The target is nuclear receptor 2C2-associated protein-like isoform X1 from Thoracicalcarea, or possibly one domain of it. Its binding site is built mostly from loops, where phenylalanines lie among charged and polar side chains.

Target sequence: MVISILPDARITVSSVLNRDVKQFGSKYLTDGDEETCWNSHQGSPQYICARLAAPRRPTELQLQFQGGFAGGDCWLEAGDAPDQLRRLHAFYPENVNRLQTFPVDCPEPVTHVKVVFNTSTDFFGRVVVYKFDLLADESPKTAADDPAT

The starting design was a minibinder of 63 residues: QLNREEVLAKAFARLRAEYGEDVEFTVLEYAVVEETGLAHVRLLVRKGKRIIPAPETVNINEQ

This is the structural model for those sequences.
Amino acid sequence: MVISILPDARITVSSVLNRDVKQFGSKYLTDGDEETCWNSHQGSPQYICARLAAPRRPTELQLQFQGGFAGGDCWLEAGDAPDQLRRLHAFYPENVNRLQTFPVDCPEPVTHVKVVFNTSTDFFGRVVVYKFDLLADESPKTAADDPAT
Amino acid sequence: QLNREEVLAKAFARLRAEYGEDVEFTVLEYAVVEETGLAHVRLLVRKGKRIIPAPETVNINEQ
């Protein structure tokens, strides 16, 4: 069973269209509203950074783009500080509006994850994301934490 | 050859067909690539409170 690891995380983005954070800012990535989105400025690359509240091992990435503005040539980075990120692996979004789920192979717990959209399906390089989530396995209960012990 | 006003009129007509007549538009980016004869247009479509980023491509050499 996987759960979101983004509660209490700090989310930042590479850019915001016209710097209008009120309309297009990073808060719309995790607000649960399918009508609001992060809308990047033009140009490549674009990215999302998550600083997790505690070390976690993400196993899934979820993204919902606006069709026409999907990321291309994408990869994940992770580490324990913003200047210590290492590349994990590529992932391959489709240029569609539906929510897409990607496996994440992160061998150790990390506090920082960066989702890189090195190119875009958009002629001008913009990326538009309605939903971003990182999920991890629910921590197994230890015998001490399980009420049955 | 379609000028900017004619290109935008085609883009707006397509978006009204998709989202209804009760929409407003903001033009974000506009570029013509002469080698292809294509105008690349990027818009925001406002339908009530909803704001939808929309790509359009218009061939400037076809009616």

This binder met the target with three strands. Strands 1 and 2 lay against target F123 and F124, while strand 3 reached across target F24, E35 and F69. All structures and binding effects described here were computed, and none was measured.

Trial 1 made the swap H40→Y, and predicted binding moved sharply downward from the start. Binder H40, on strand 2, had rested against target F123 and F124, but the variant could not be placed reliably. Tyrosine's larger ring may have been awkward to accommodate in this sequence.

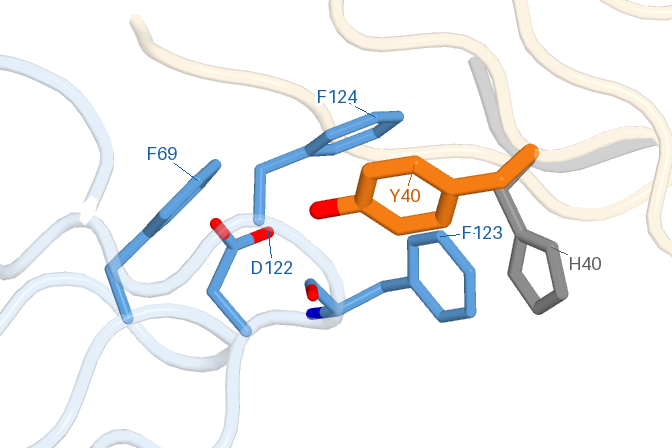
H40→Y laid onto the earlier pose, with the old side chain gray, the new one orange, and target F69, D122, F123 and F124 blue. Here and below, any dashes link polar atoms that lie close in one sampled model; some don't hold up in repeat predictions, and the text doesn't count them.

In trial 2, E29→L + H40→Y, predicted affinity fell far below that of the starting design. Binder E29, on strand 1, had touched target F124 and formed a salt bridge with target R126. No dependable complex emerged, but since H40→Y alone had done the same, this said little about leucine.

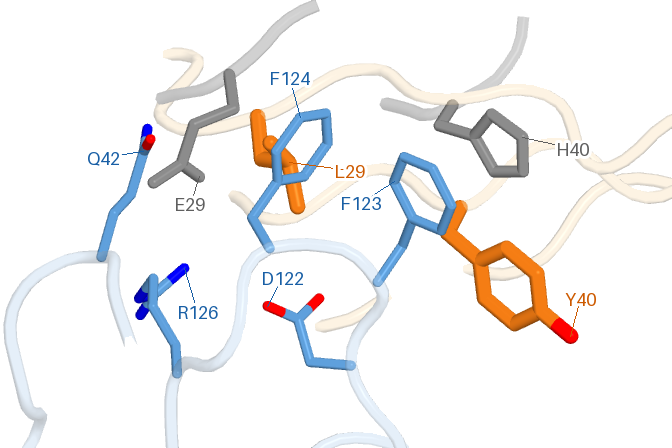
E29→L + H40→Y beside target Q42, F123, F124 and R126.

For trial 3, P55→Q, the computed outcome against the start was a large loss. On strand 3, glutamine kept proline's contact with target F69 and added G68, while binder P53 reached target C37. These added contacts did not explain the loss.

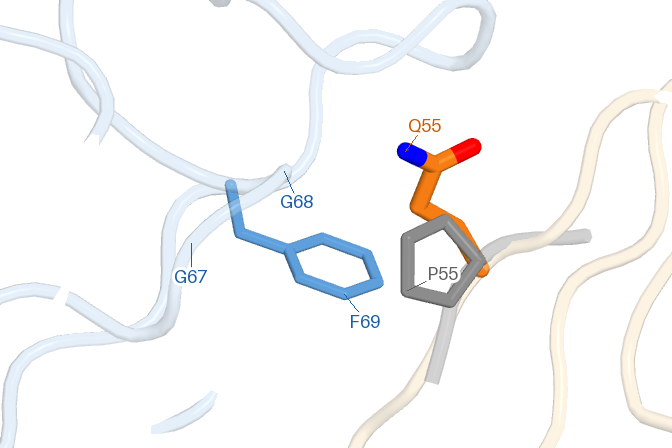
P55→Q beside target G67, G68 and F69.

Trial 4, A54→M, was predicted to give a weaker binder than the start. This strand 3 alanine only grazed target F69, and methionine merely brushed F69 and Q66, although binder P53 again reached target C37. The extra bulk apparently found no pocket to fill.

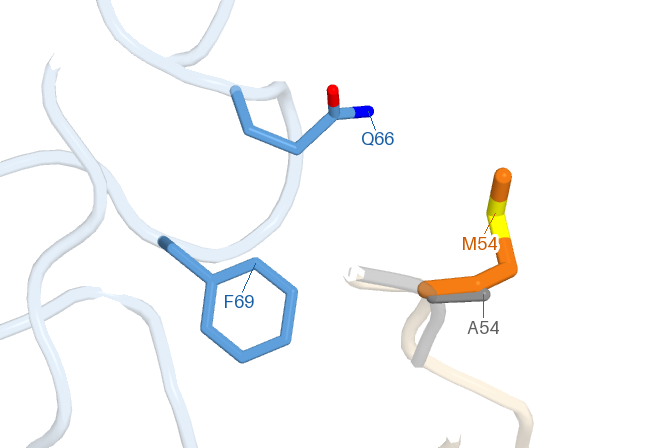
A54→M near target Q66 and F69.

Benchmarked against the start, A31→M in trial 5 ranked far lower for predicted binding. The strand 1 alanine had sat against target F124, and methionine left the binder without a convincing placement. There was probably too little room for a long side chain.

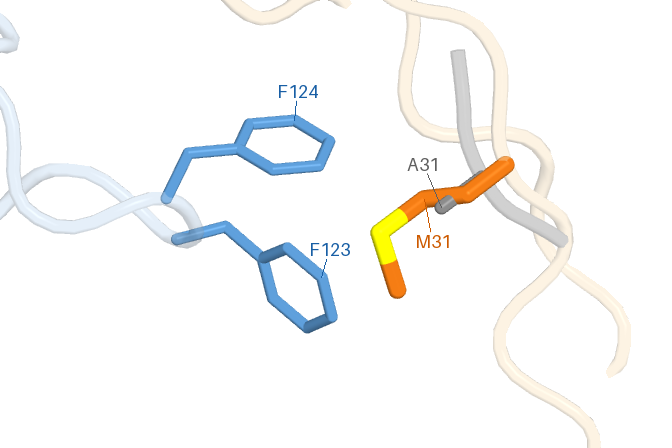
A31→M laid onto the earlier pose, with target F123 and F124.

Trial 6, I51→R + I52→M, produced much looser modelled binding than the start. On strand 3, I51 had leaned on target Q23 and F24, while I52 skimmed target Q66 and Y130. The variant's position was uncertain. Replacing a hydrophobic contact with a charge may have hurt, but neither swap was tested alone.

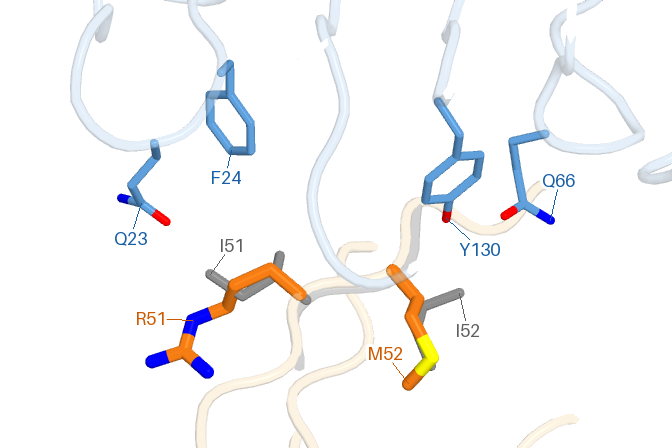
I51→R + I52→M with target Q23, F24, Q66 and Y130.

Trial 7, R42→L, sent predicted binding steeply downward from the start. Binder R42, on strand 2, had lain against target F69 and F124 and formed a salt bridge with D122. Leucine yielded no trustworthy complex, suggesting that this position needed a polar group despite its aromatic neighbours.

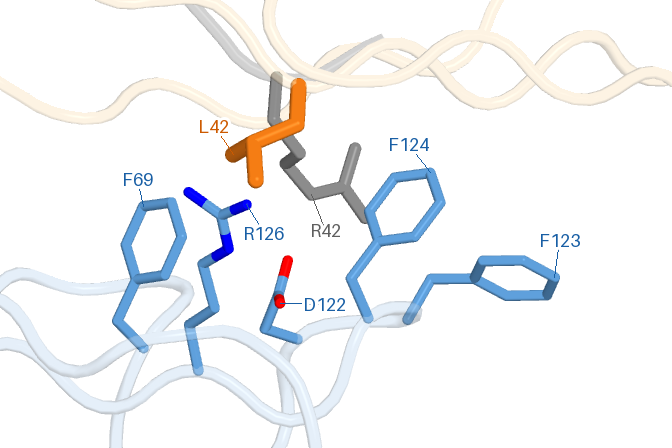
R42→L among target F69, D122, F124 and R126.

Following E29→A in trial 8, predicted affinity was maintained, and the start remained the best design so far. Alanine still touched target F124 but gave up the salt bridge to target R126. That bridge seemed to contribute little, as is common for charge pairs exposed to water.

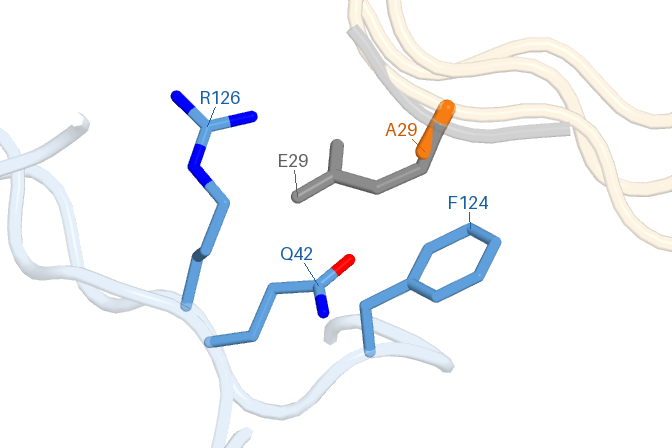
E29→A near target Q42, F124 and R126.

The computed outcome of trial 9, V7→I + P53→A, was a heavy loss against the start. Binder V7, in helix 1, had no lasting target contact, whereas P53 on strand 3 had nestled against target F69 and V128. The variant found no reliable placement. Losing proline's ring was the likelier cause, though the paired swaps left this unproven.

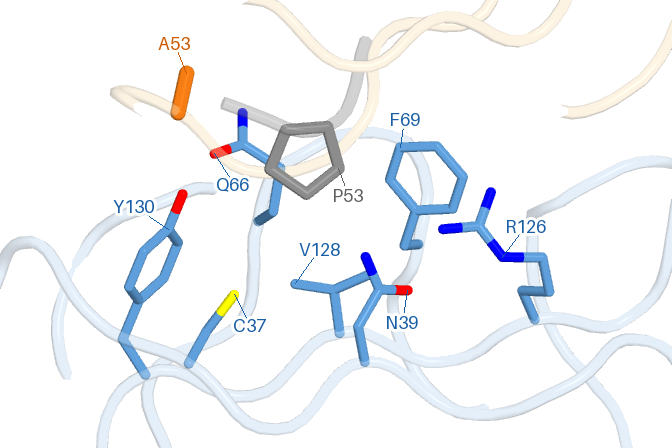
P53→A laid onto the earlier pose, with target residues including C37, F69 and V128.

Trial 10, H40→Y + A54→V, was predicted to bind about as well as the start and was not kept. Tyrosine retained histidine's contacts with target F123 and F124, valine only grazed target F69, and binder R50 gained a salt bridge to target E35. Compared with trial 1, valine apparently made tyrosine tolerable, although its own contacts did not show how.

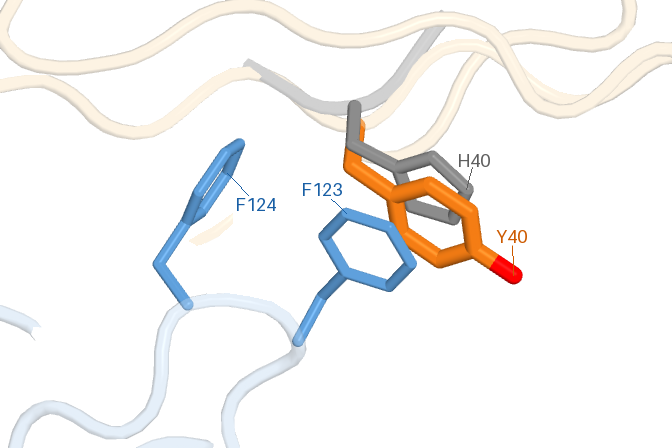
H40→Y against target F123 and F124.

In trial 11, P55→A ranked level with the start for predicted binding and was set aside. Alanine preserved the contact with target F69, and binder P53 picked up target C37. Proline's rigid ring therefore appeared dispensable at position 55.

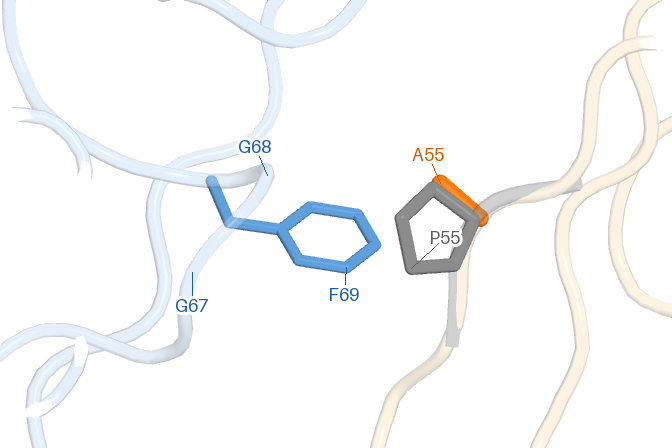
P55→A beside target G67, G68 and F69.

Trial 12, R42→D, produced much tighter predicted binding than the start and became the best design so far. Aspartate kept the contacts with target F69 and F124 but formed its salt bridge with target R126 instead of D122. Binder E29 lost its own bridge to R126, binder R50 gained one to target E35, and binder P55 reached target G68. A short partner for R126 plausibly suited this spot better than another long, positive side chain, even with the like charge of D122 nearby.

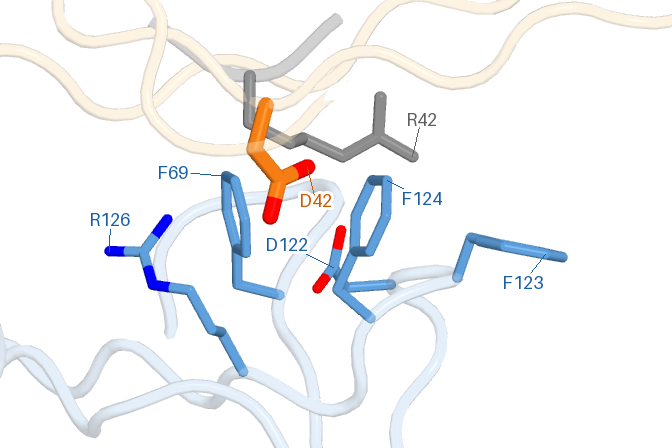
R42→D among target F69, D122, F124 and R126.

Trial 13 added E29→L + P55→Q to that design, and predicted binding moved upward, so both swaps were carried forward. Leucine touched target Q42 and F124, as glutamate had. Glutamine kept proline's contacts with target G68 and F69 and added hydrogen bonds to the G68 backbone and to target D122. Binder R50 lost its salt bridge, and binder I51 left target Q23.

The hydrogen bonds offered a plausible explanation, but neither swap was isolated in this background. Glutamine had lacked those bonds in trial 3, so removing binder R42 may have freed target D122 to accept one.

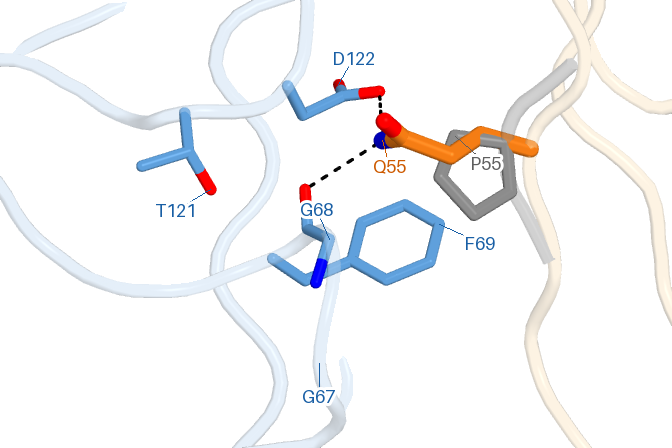
P55→Q with target G68, F69, T121 and D122.

After D42→A + R50→H in trial 14, predicted affinity decreased greatly from the best design so far. Alanine kept target F124 but lost F69 and the R126 bridge, and binder Q55 lost its packing against target G68 and its bond to D122. On strand 3, histidine stayed against target E35 and added a hydrogen bond. New contacts with target F24 and Q66 did not compensate. Disruption around binder position 42 was the likelier cause, though histidine could have contributed.

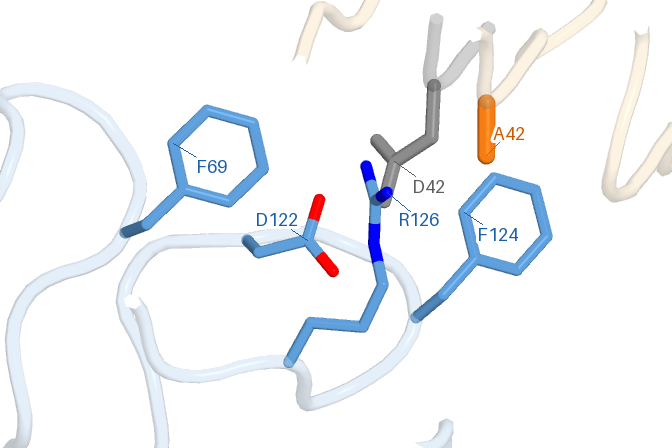
D42→A among target F69, D122, F124 and R126.

For trial 15, A31→S, the computed outcome against the best design so far was a wash, and alanine stayed. Serine rested on target F124 just as alanine had. Taken with the methionine result, this suggested that small size mattered more here than polarity.

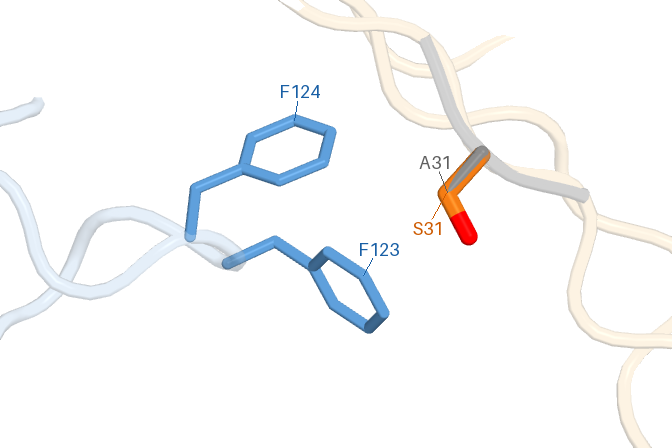
A31→S beside target F123 and F124.

Trial 16, A54→G, gave a binder expected to be about as good as the best design so far, and it was not adopted. Glycine, like alanine, made only glancing contact with target F69, so the methyl group probably contributed little.

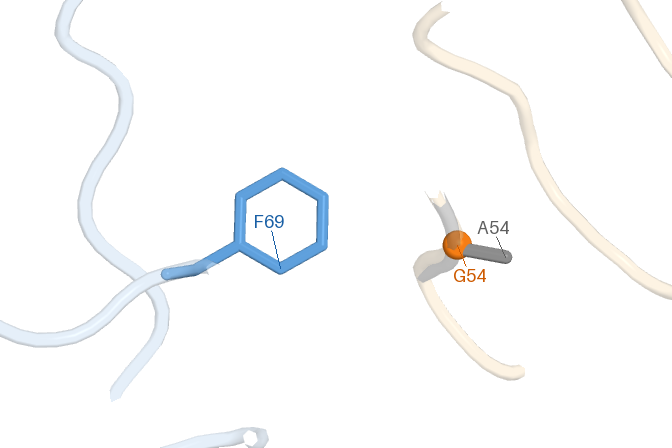
A54→G near target F69.

Benchmarked against the best design so far, D42→N + Q55→A in trial 17 ranked about equally for predicted binding and was not kept. Asparagine stayed against target F69 and F124 and replaced the salt bridge with hydrogen bonds to target D122 and R126. Alanine touched only target F69, so glutamine's hydrogen bonds seemed unnecessary, at least alongside asparagine.

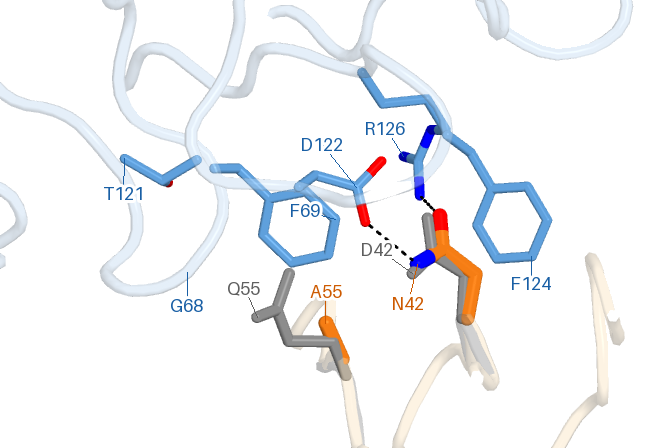
D42→N + Q55→A with target G68, F69, D122, F124 and R126.

Trial 18, D42→N alone, produced modelled binding equivalent to that of the best design so far, and aspartate stayed. Asparagine again kept the aromatic contacts and hydrogen-bonded to target D122 and R126. Losing the salt bridge may have been balanced by these bonds and by relief from repulsion with D122. A negative charge was apparently not required.

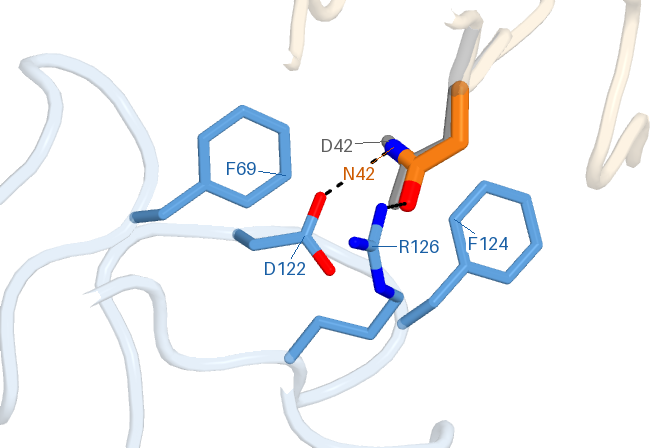
D42→N among target F69, D122, F124 and R126.

The overall best design came from trial 13 and carried E29→L + R42→D + P55→Q. Its predicted binding was far better than that of the start, and its interface was modelled with confidence.

Final sequence: QLNREEVLAKAFARLRAEYGEDVEFTVLLYAVVEETGLAHVDLLVRKGKRIIPAQETVNINEQ

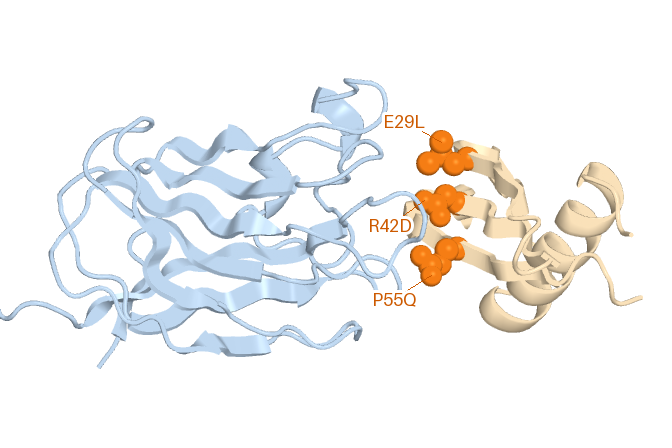
The whole final complex, with the target pale blue, the binder pale orange, and the side chains from E29→L + R42→D + P55→Q as orange spheres.

Taken together, the predictions favored a binder that covered target F69, F123 and F124 while offering polar partners to target D122 and R126. Binder position 42 mattered most clearly and called for a short polar side chain, aspartate or asparagine. Position 31 suited a small residue against target F124. Histidine at 40 and proline at 53 were the safer choices against the aromatic rings, and binder L28, V33 and R50 completed the interface at target L17, F123 and E35, respectively.

Other preferences depended on context. Glutamine at binder position 55 was favored alongside D42 and L29, alanine served there alongside N42, and position 29 did not need a charge. The predictions argued against arginine or leucine at 42, methionine at 31 or 54, and either tyrosine at 40 or glutamine at 55 as a lone swap in the starting design. Alanine at 42 or 53 and arginine at 51 also looked unfavorable, though each was seen only together with a second swap.